Engineer: The site on this bacterial fluoroacetyl-CoA thioesterase is mostly β-strand, with hydrophobic side chains lying among charged and polar ones. How does a minibinder cover the greasy parts while giving the polar groups partners in place of water?

The target sequence is: MEITEGLTGEASALVDSSNTARTMGSGDMEVFATPSMIALMEKAATNALKEYLASDSSSVGTVISVRHTAATPLGMTVTARAVLTGVDGKRLVFSVEAFDEKDKIGEGTHERFIVNRERFLTKANGKK

The starting binder, helical and 77 residues long, is: QSPKELRQRIIGKMKAKLMQALEQGIITSEESFKLFGKFIERLKELGMSRKELRALLRKVKEASPKEAVEIARKLVQ

Analyst: We can compare a ranked series of variants, judging each step against the current lead. All structures and outcomes here are computed rather than measured, so real binding may differ.

Engineer: What does M19S, in the binder's first helix, do?

Analyst: The modelled interface deteriorates sharply. Met19 rests against the target's Glu107, whereas the serine variant cannot be placed on the target with any confidence. Lost packing may contribute, but without a reliable structure the cause stays open. The starting design remains the current lead.

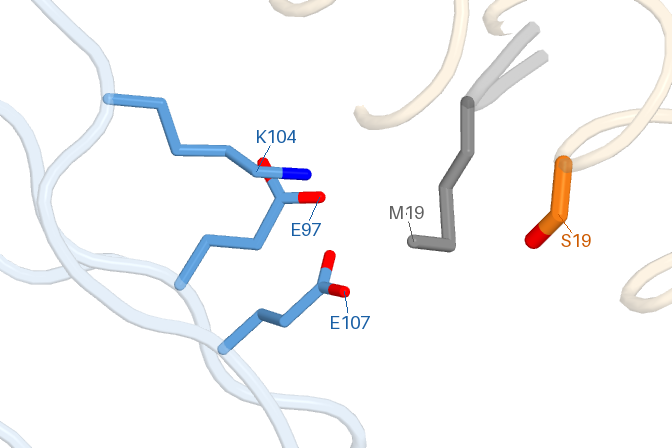
M19S is shown near the target's Glu97, Lys104 and Glu107, with the old side chain gray, the new one orange and target residues blue. Here and below, any dashes link polar atoms that lie close in one sampled model; the text counts only contacts that most of the models share.

Engineer: How about I40V, in the second helix?

Analyst: This variant is predicted to bind more tightly and becomes the current lead. Valine, like isoleucine, lies against the target's Glu5, Gly6 and Thr85. Elsewhere, binder Lys4 gains a salt bridge to target Asp88, and binder Lys15 gains one to target Glu97 while losing its packing against Ser95. The smaller side chain may let the helices settle so that these charges meet.

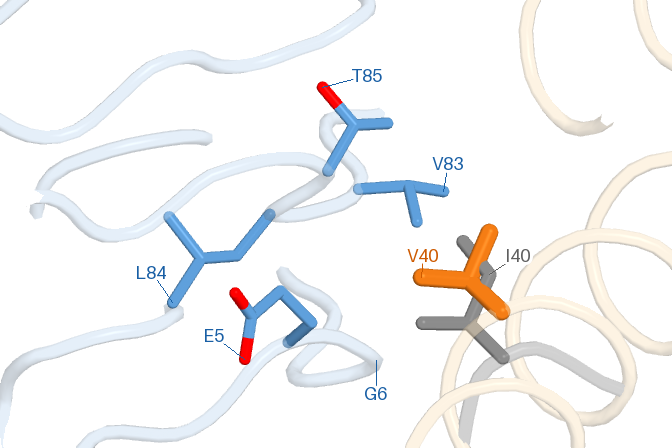
I40V is shown with the target's Glu5, Gly6, Val83, Leu84 and Thr85.

Engineer: And reversing the charge next door, with E41K?

Analyst: The modelled interface improves, so the edit is carried forward. Both side chains only graze the target's Glu5 and Gly6, and binder Val40 loses its contact with target Thr85. The contacts don't explain the gain, though replacing a negative charge with a positive one near Glu5 plausibly helps.

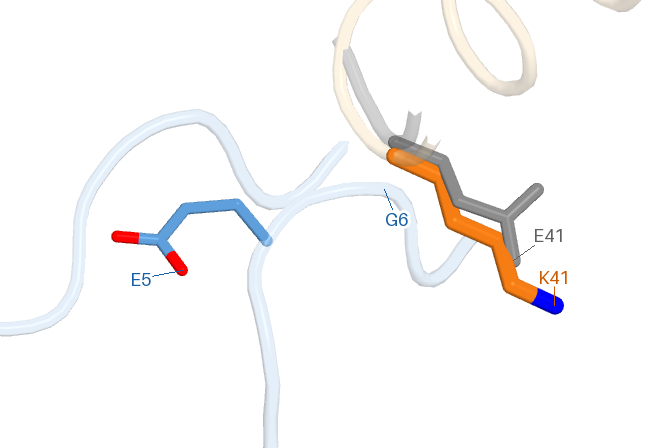
E41K is shown beside the target's Glu5 and Gly6.

Engineer: What happens with F33E, also in the second helix?

Analyst: Predicted binding is far weaker, and Phe33 stays. Its ring covers the target's Thr8, Arg81 and Val83, while the glutamate variant has no dependable bound arrangement. This patch probably needs a broad nonpolar surface, and a carboxylate is costly to bury even near an arginine.

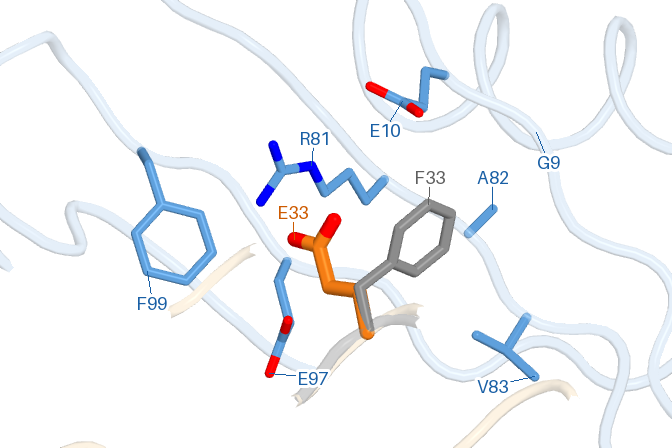
F33E is overlaid on the earlier design's pose, with the target's Gly9, Glu10, Arg81, Ala82, Val83, Glu97 and Phe99.

Engineer: Where does K44N, further along that helix, leave us?

Analyst: The modelled interface is about as good as before, and the current lead keeps Lys44. The lysine forms a salt bridge with the target's loop residue Glu5. Asparagine hydrogen-bonds to that glutamate and lies against it, which suggests that a neutral donor can stand in for the charge.

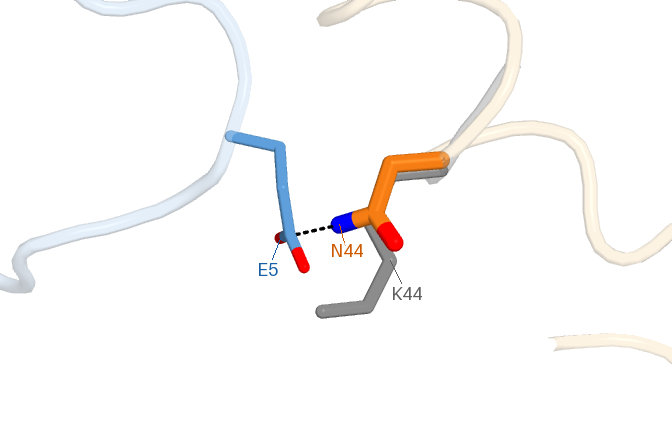
K44N is shown with the target's Glu5.

Engineer: What about S29Y, early in the second helix?

Analyst: It is predicted to bind much more weakly and is dropped. Ser29 hydrogen-bonds to the target's Arg81 and touches Phe99. Tyrosine lies against Arg81, Glu97 and Phe99, hydrogen-bonding to Glu97 instead. Binder Glu30 also gains a salt bridge to Arg81, and binder Val40 regains target Thr85. Losing serine's hydrogen bond may matter, but the contacts don't account for so large a decline.

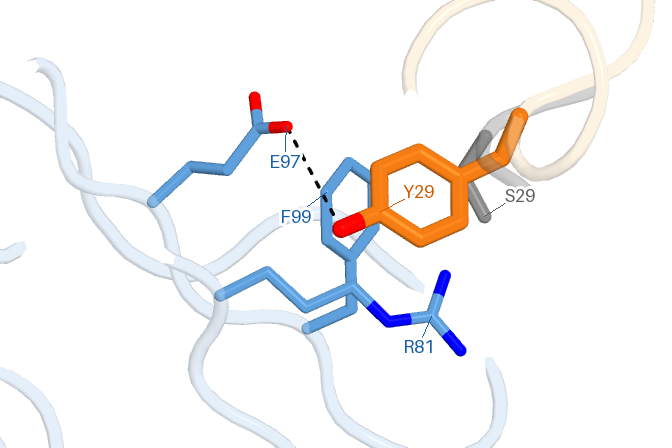
S29Y is shown among the target's Arg81, Glu97 and Phe99.

Engineer: How does E62K, in the third helix, fare?

Analyst: Predicted binding is essentially unchanged, and the edit is not kept. Neither residue makes a lasting contact with the target, although binder Val40 again picks up target Thr85. This charge reversal is presumably too far from the interface to matter.

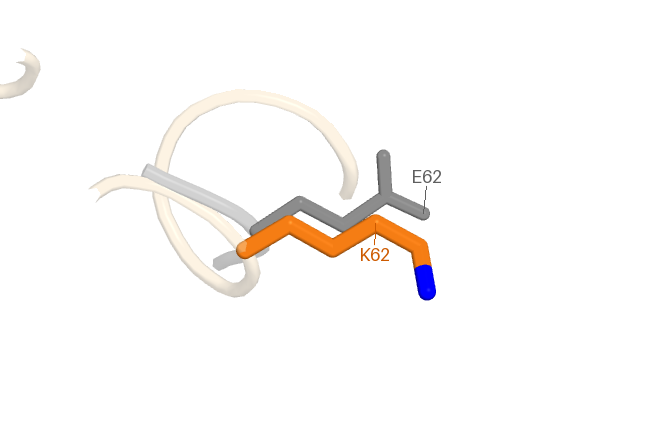
E62K is shown with no target residue near enough to draw.

Engineer: Back in the second helix, what does K44W give?

Analyst: A large deterioration of the modelled interface, so lysine stays. The salt bridge to target Glu5 disappears and the binder sits differently, with tryptophan on the target's Thr8, Arg81 and Val83. Binder Phe33 occupies that patch in the current lead, so the new ring may be competing for it.

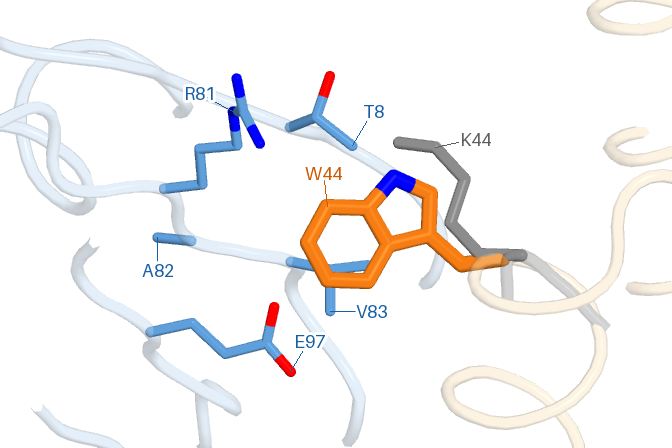
K44W is shown with the old binder overlaid on the variant's pose, near the target's Thr8, Arg81, Ala82, Val83 and Glu97.

Engineer: And S29L, in the same helix?

Analyst: The binder is expected to bind more weakly, and serine is retained. Leucine keeps the contact with target Phe99, but its side chain cannot hydrogen-bond to target Arg81, which pairs with binder Glu30 instead. Leucine seems to give up a polar contact without reaching any new surface in return.

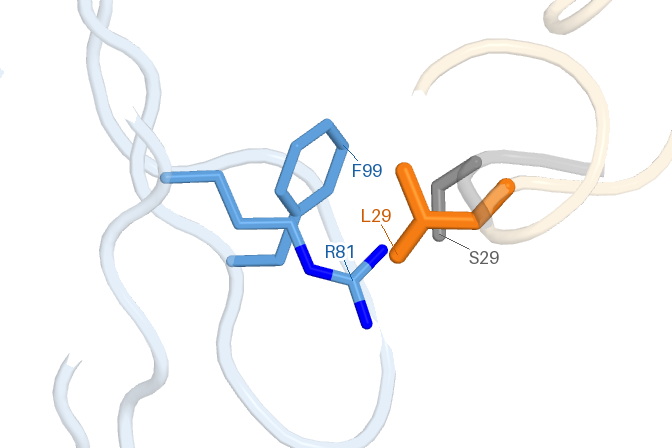
S29L is shown with the target's Arg81 and Phe99.

Engineer: What comes of I11V, in the first helix?

Analyst: The modelled interface holds steady, and the current lead keeps Ile11. Both residues sit against the target's Thr85. Each is nonpolar and β-branched, and isoleucine's extra carbon appears to add little here.

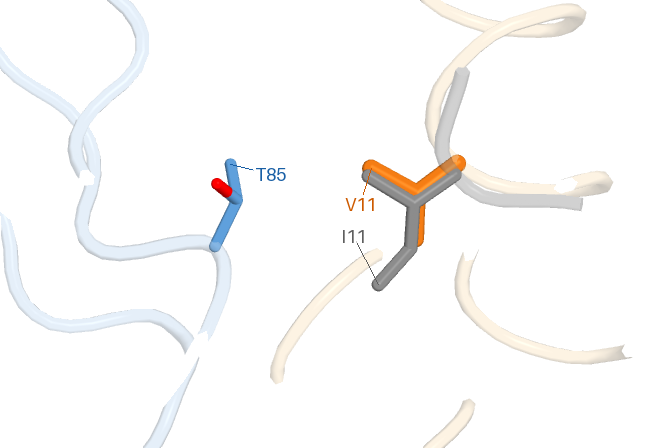
I11V is shown beside the target's Thr85.

Engineer: This step is K4M, near the start of that helix. How does it compare?

Analyst: Predicted binding weakens, so Lys4 stays. Lysine hydrogen-bonds to the backbone of target Val87 and pairs with Asp88, whereas methionine finds no stable partner. Binder Glu30 meanwhile gains a salt bridge to target Arg81 but approaches the like-charged Glu10. The likeliest cost is the missing amino group, since methionine has similar reach but cannot make those polar contacts.

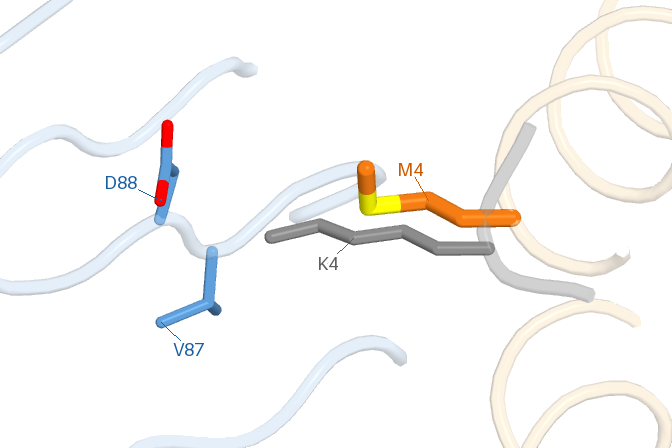
K4M is shown with the target's Val87 and Asp88.

Engineer: What does M19S do in the current lead, which now carries I40V+E41K?

Analyst: Here the modelled interface improves, and the edit is adopted. In this background methionine only skims the target's Glu97, Lys104 and Glu107, as does serine. The other change brings binder Lys15 near the like-charged target Lys104, which hardly explains a gain. The same edit is very unfavorable in the starting design, so its effect appears to depend on the rest of the binder.

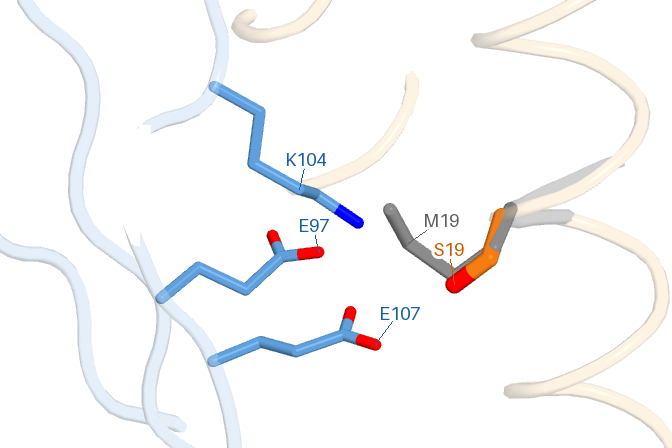
M19S is shown with the target's Glu97, Lys104 and Glu107.

Engineer: How about E30Y, in the second helix?

Analyst: Much weaker binding is predicted, and Glu30 remains. Glutamate only brushes the target's Arg81, and tyrosine makes similarly faint contact with Glu10 and Arg81. Further away, binder Lys4 loses its hydrogen bond to the backbone of target Val87, and binder Lys15 moves away from target Lys104. The ring may disturb how the binder sits, but its own contacts explain little.

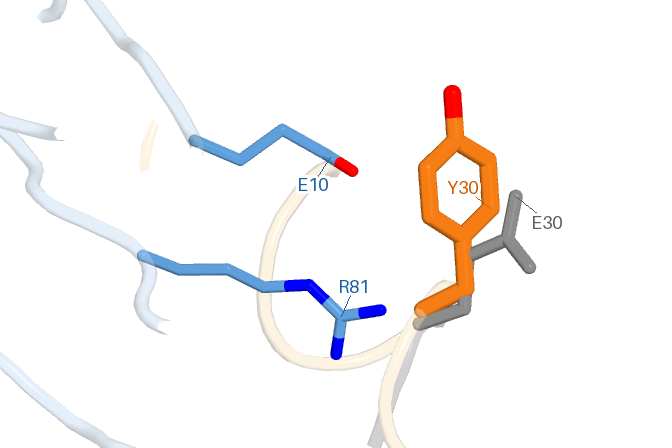
E30Y is shown near the target's Glu10 and Arg81.

Engineer: What is the effect of K15Y, in the first helix?

Analyst: The modelled interface deteriorates greatly, and the edit is set aside. Lys15 lies along the target's Glu97 and forms a salt bridge with it, despite the nearby Lys104. With tyrosine the binder docks differently, putting the ring against the target's Val83, Thr85 and Ser95, with a hydrogen bond to Ser95. The charge pair probably helps keep the helix in register.

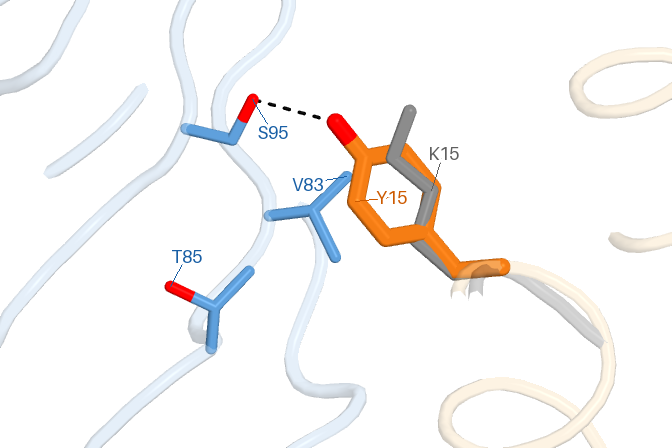
K15Y is shown with the old binder overlaid on the variant's pose, beside the target's Val83, Thr85 and Ser95.

Engineer: And Q8T, in the same helix?

Analyst: There is little change in predicted binding, so the current lead keeps Gln8. Glutamine hydrogen-bonds to the backbone of target Thr85, while the shorter threonine makes no persistent contact. That bond seems to be worth little, perhaps because water can replace it.

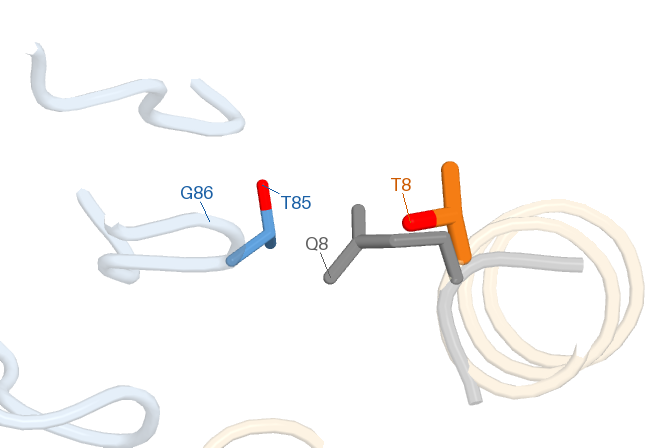
Q8T is shown with the target's Thr85 and Gly86.

Engineer: What happens with S29W, in the second helix?

Analyst: The modelled interface comes out about level, and Ser29 stays. Tryptophan gives up the hydrogen bond to target Arg81 but spreads over Thr79, Arg81, Glu97, Ala98 and Phe99, hydrogen-bonding to Glu97. Binder Glu30 gains a salt bridge to Arg81. Wider coverage may repay the lost bond where leucine and tyrosine do not, although those variants also lack M19S, which clouds the comparison.

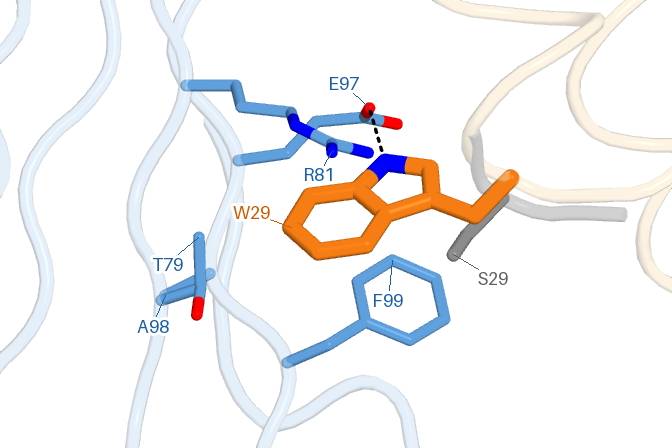
S29W is shown among the target's Thr79, Arg81, Glu97, Ala98 and Phe99.

Engineer: Which design ranks best overall?

Analyst: The one carrying M19S+I40V+E41K. It is predicted to bind far more tightly than the start, and its interface is modelled with confidence.

Its sequence is: QSPKELRQRIIGKMKAKLSQALEQGIITSEESFKLFGKFVKRLKELGMSRKELRALLRKVKEASPKEAVEIARKLVQ

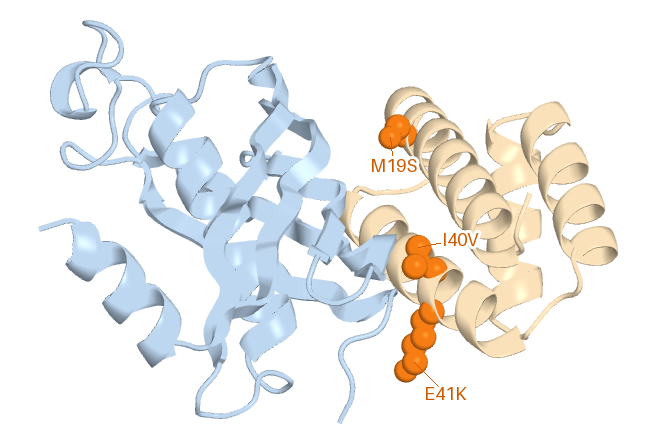
The whole final complex is shown with the target pale blue, the binder pale orange and the side chains that differ from the start as orange spheres.

Engineer: So what does this target want from a binder?

Analyst: The predictions favor nonpolar packing across the strands, held in place by polar contacts. Binder Phe33 covers target Thr8, Arg81 and Val83, and binder Phe36 covers target Val83 and Thr85. Binder Leu22 meets target Phe99, though neither it nor Phe36 is varied here. Isoleucine or valine serves at binder position 11 against target Thr85, while valine is preferred at 40, by target Glu5 and Gly6.

For the polar contacts, they favor binder lysines at 4, 15 and 44, facing target Asp88, Glu97 and Glu5 respectively, with asparagine an acceptable substitute at 44. Lysine also beats glutamate at binder position 41. Serine suits position 29, where it bonds to target Arg81, and tryptophan is comparable. Serine at 19 helps only in the background carrying I40V+E41K, and positions 8 and 62 tolerate their edits.

The predictions argue against a carboxylate at binder position 33, methionine at 4, leucine or tyrosine at 29, and tyrosine at 30. They also disfavor large aromatics at 15 and 44, where the new packing comes with a lost salt bridge and a displaced binder.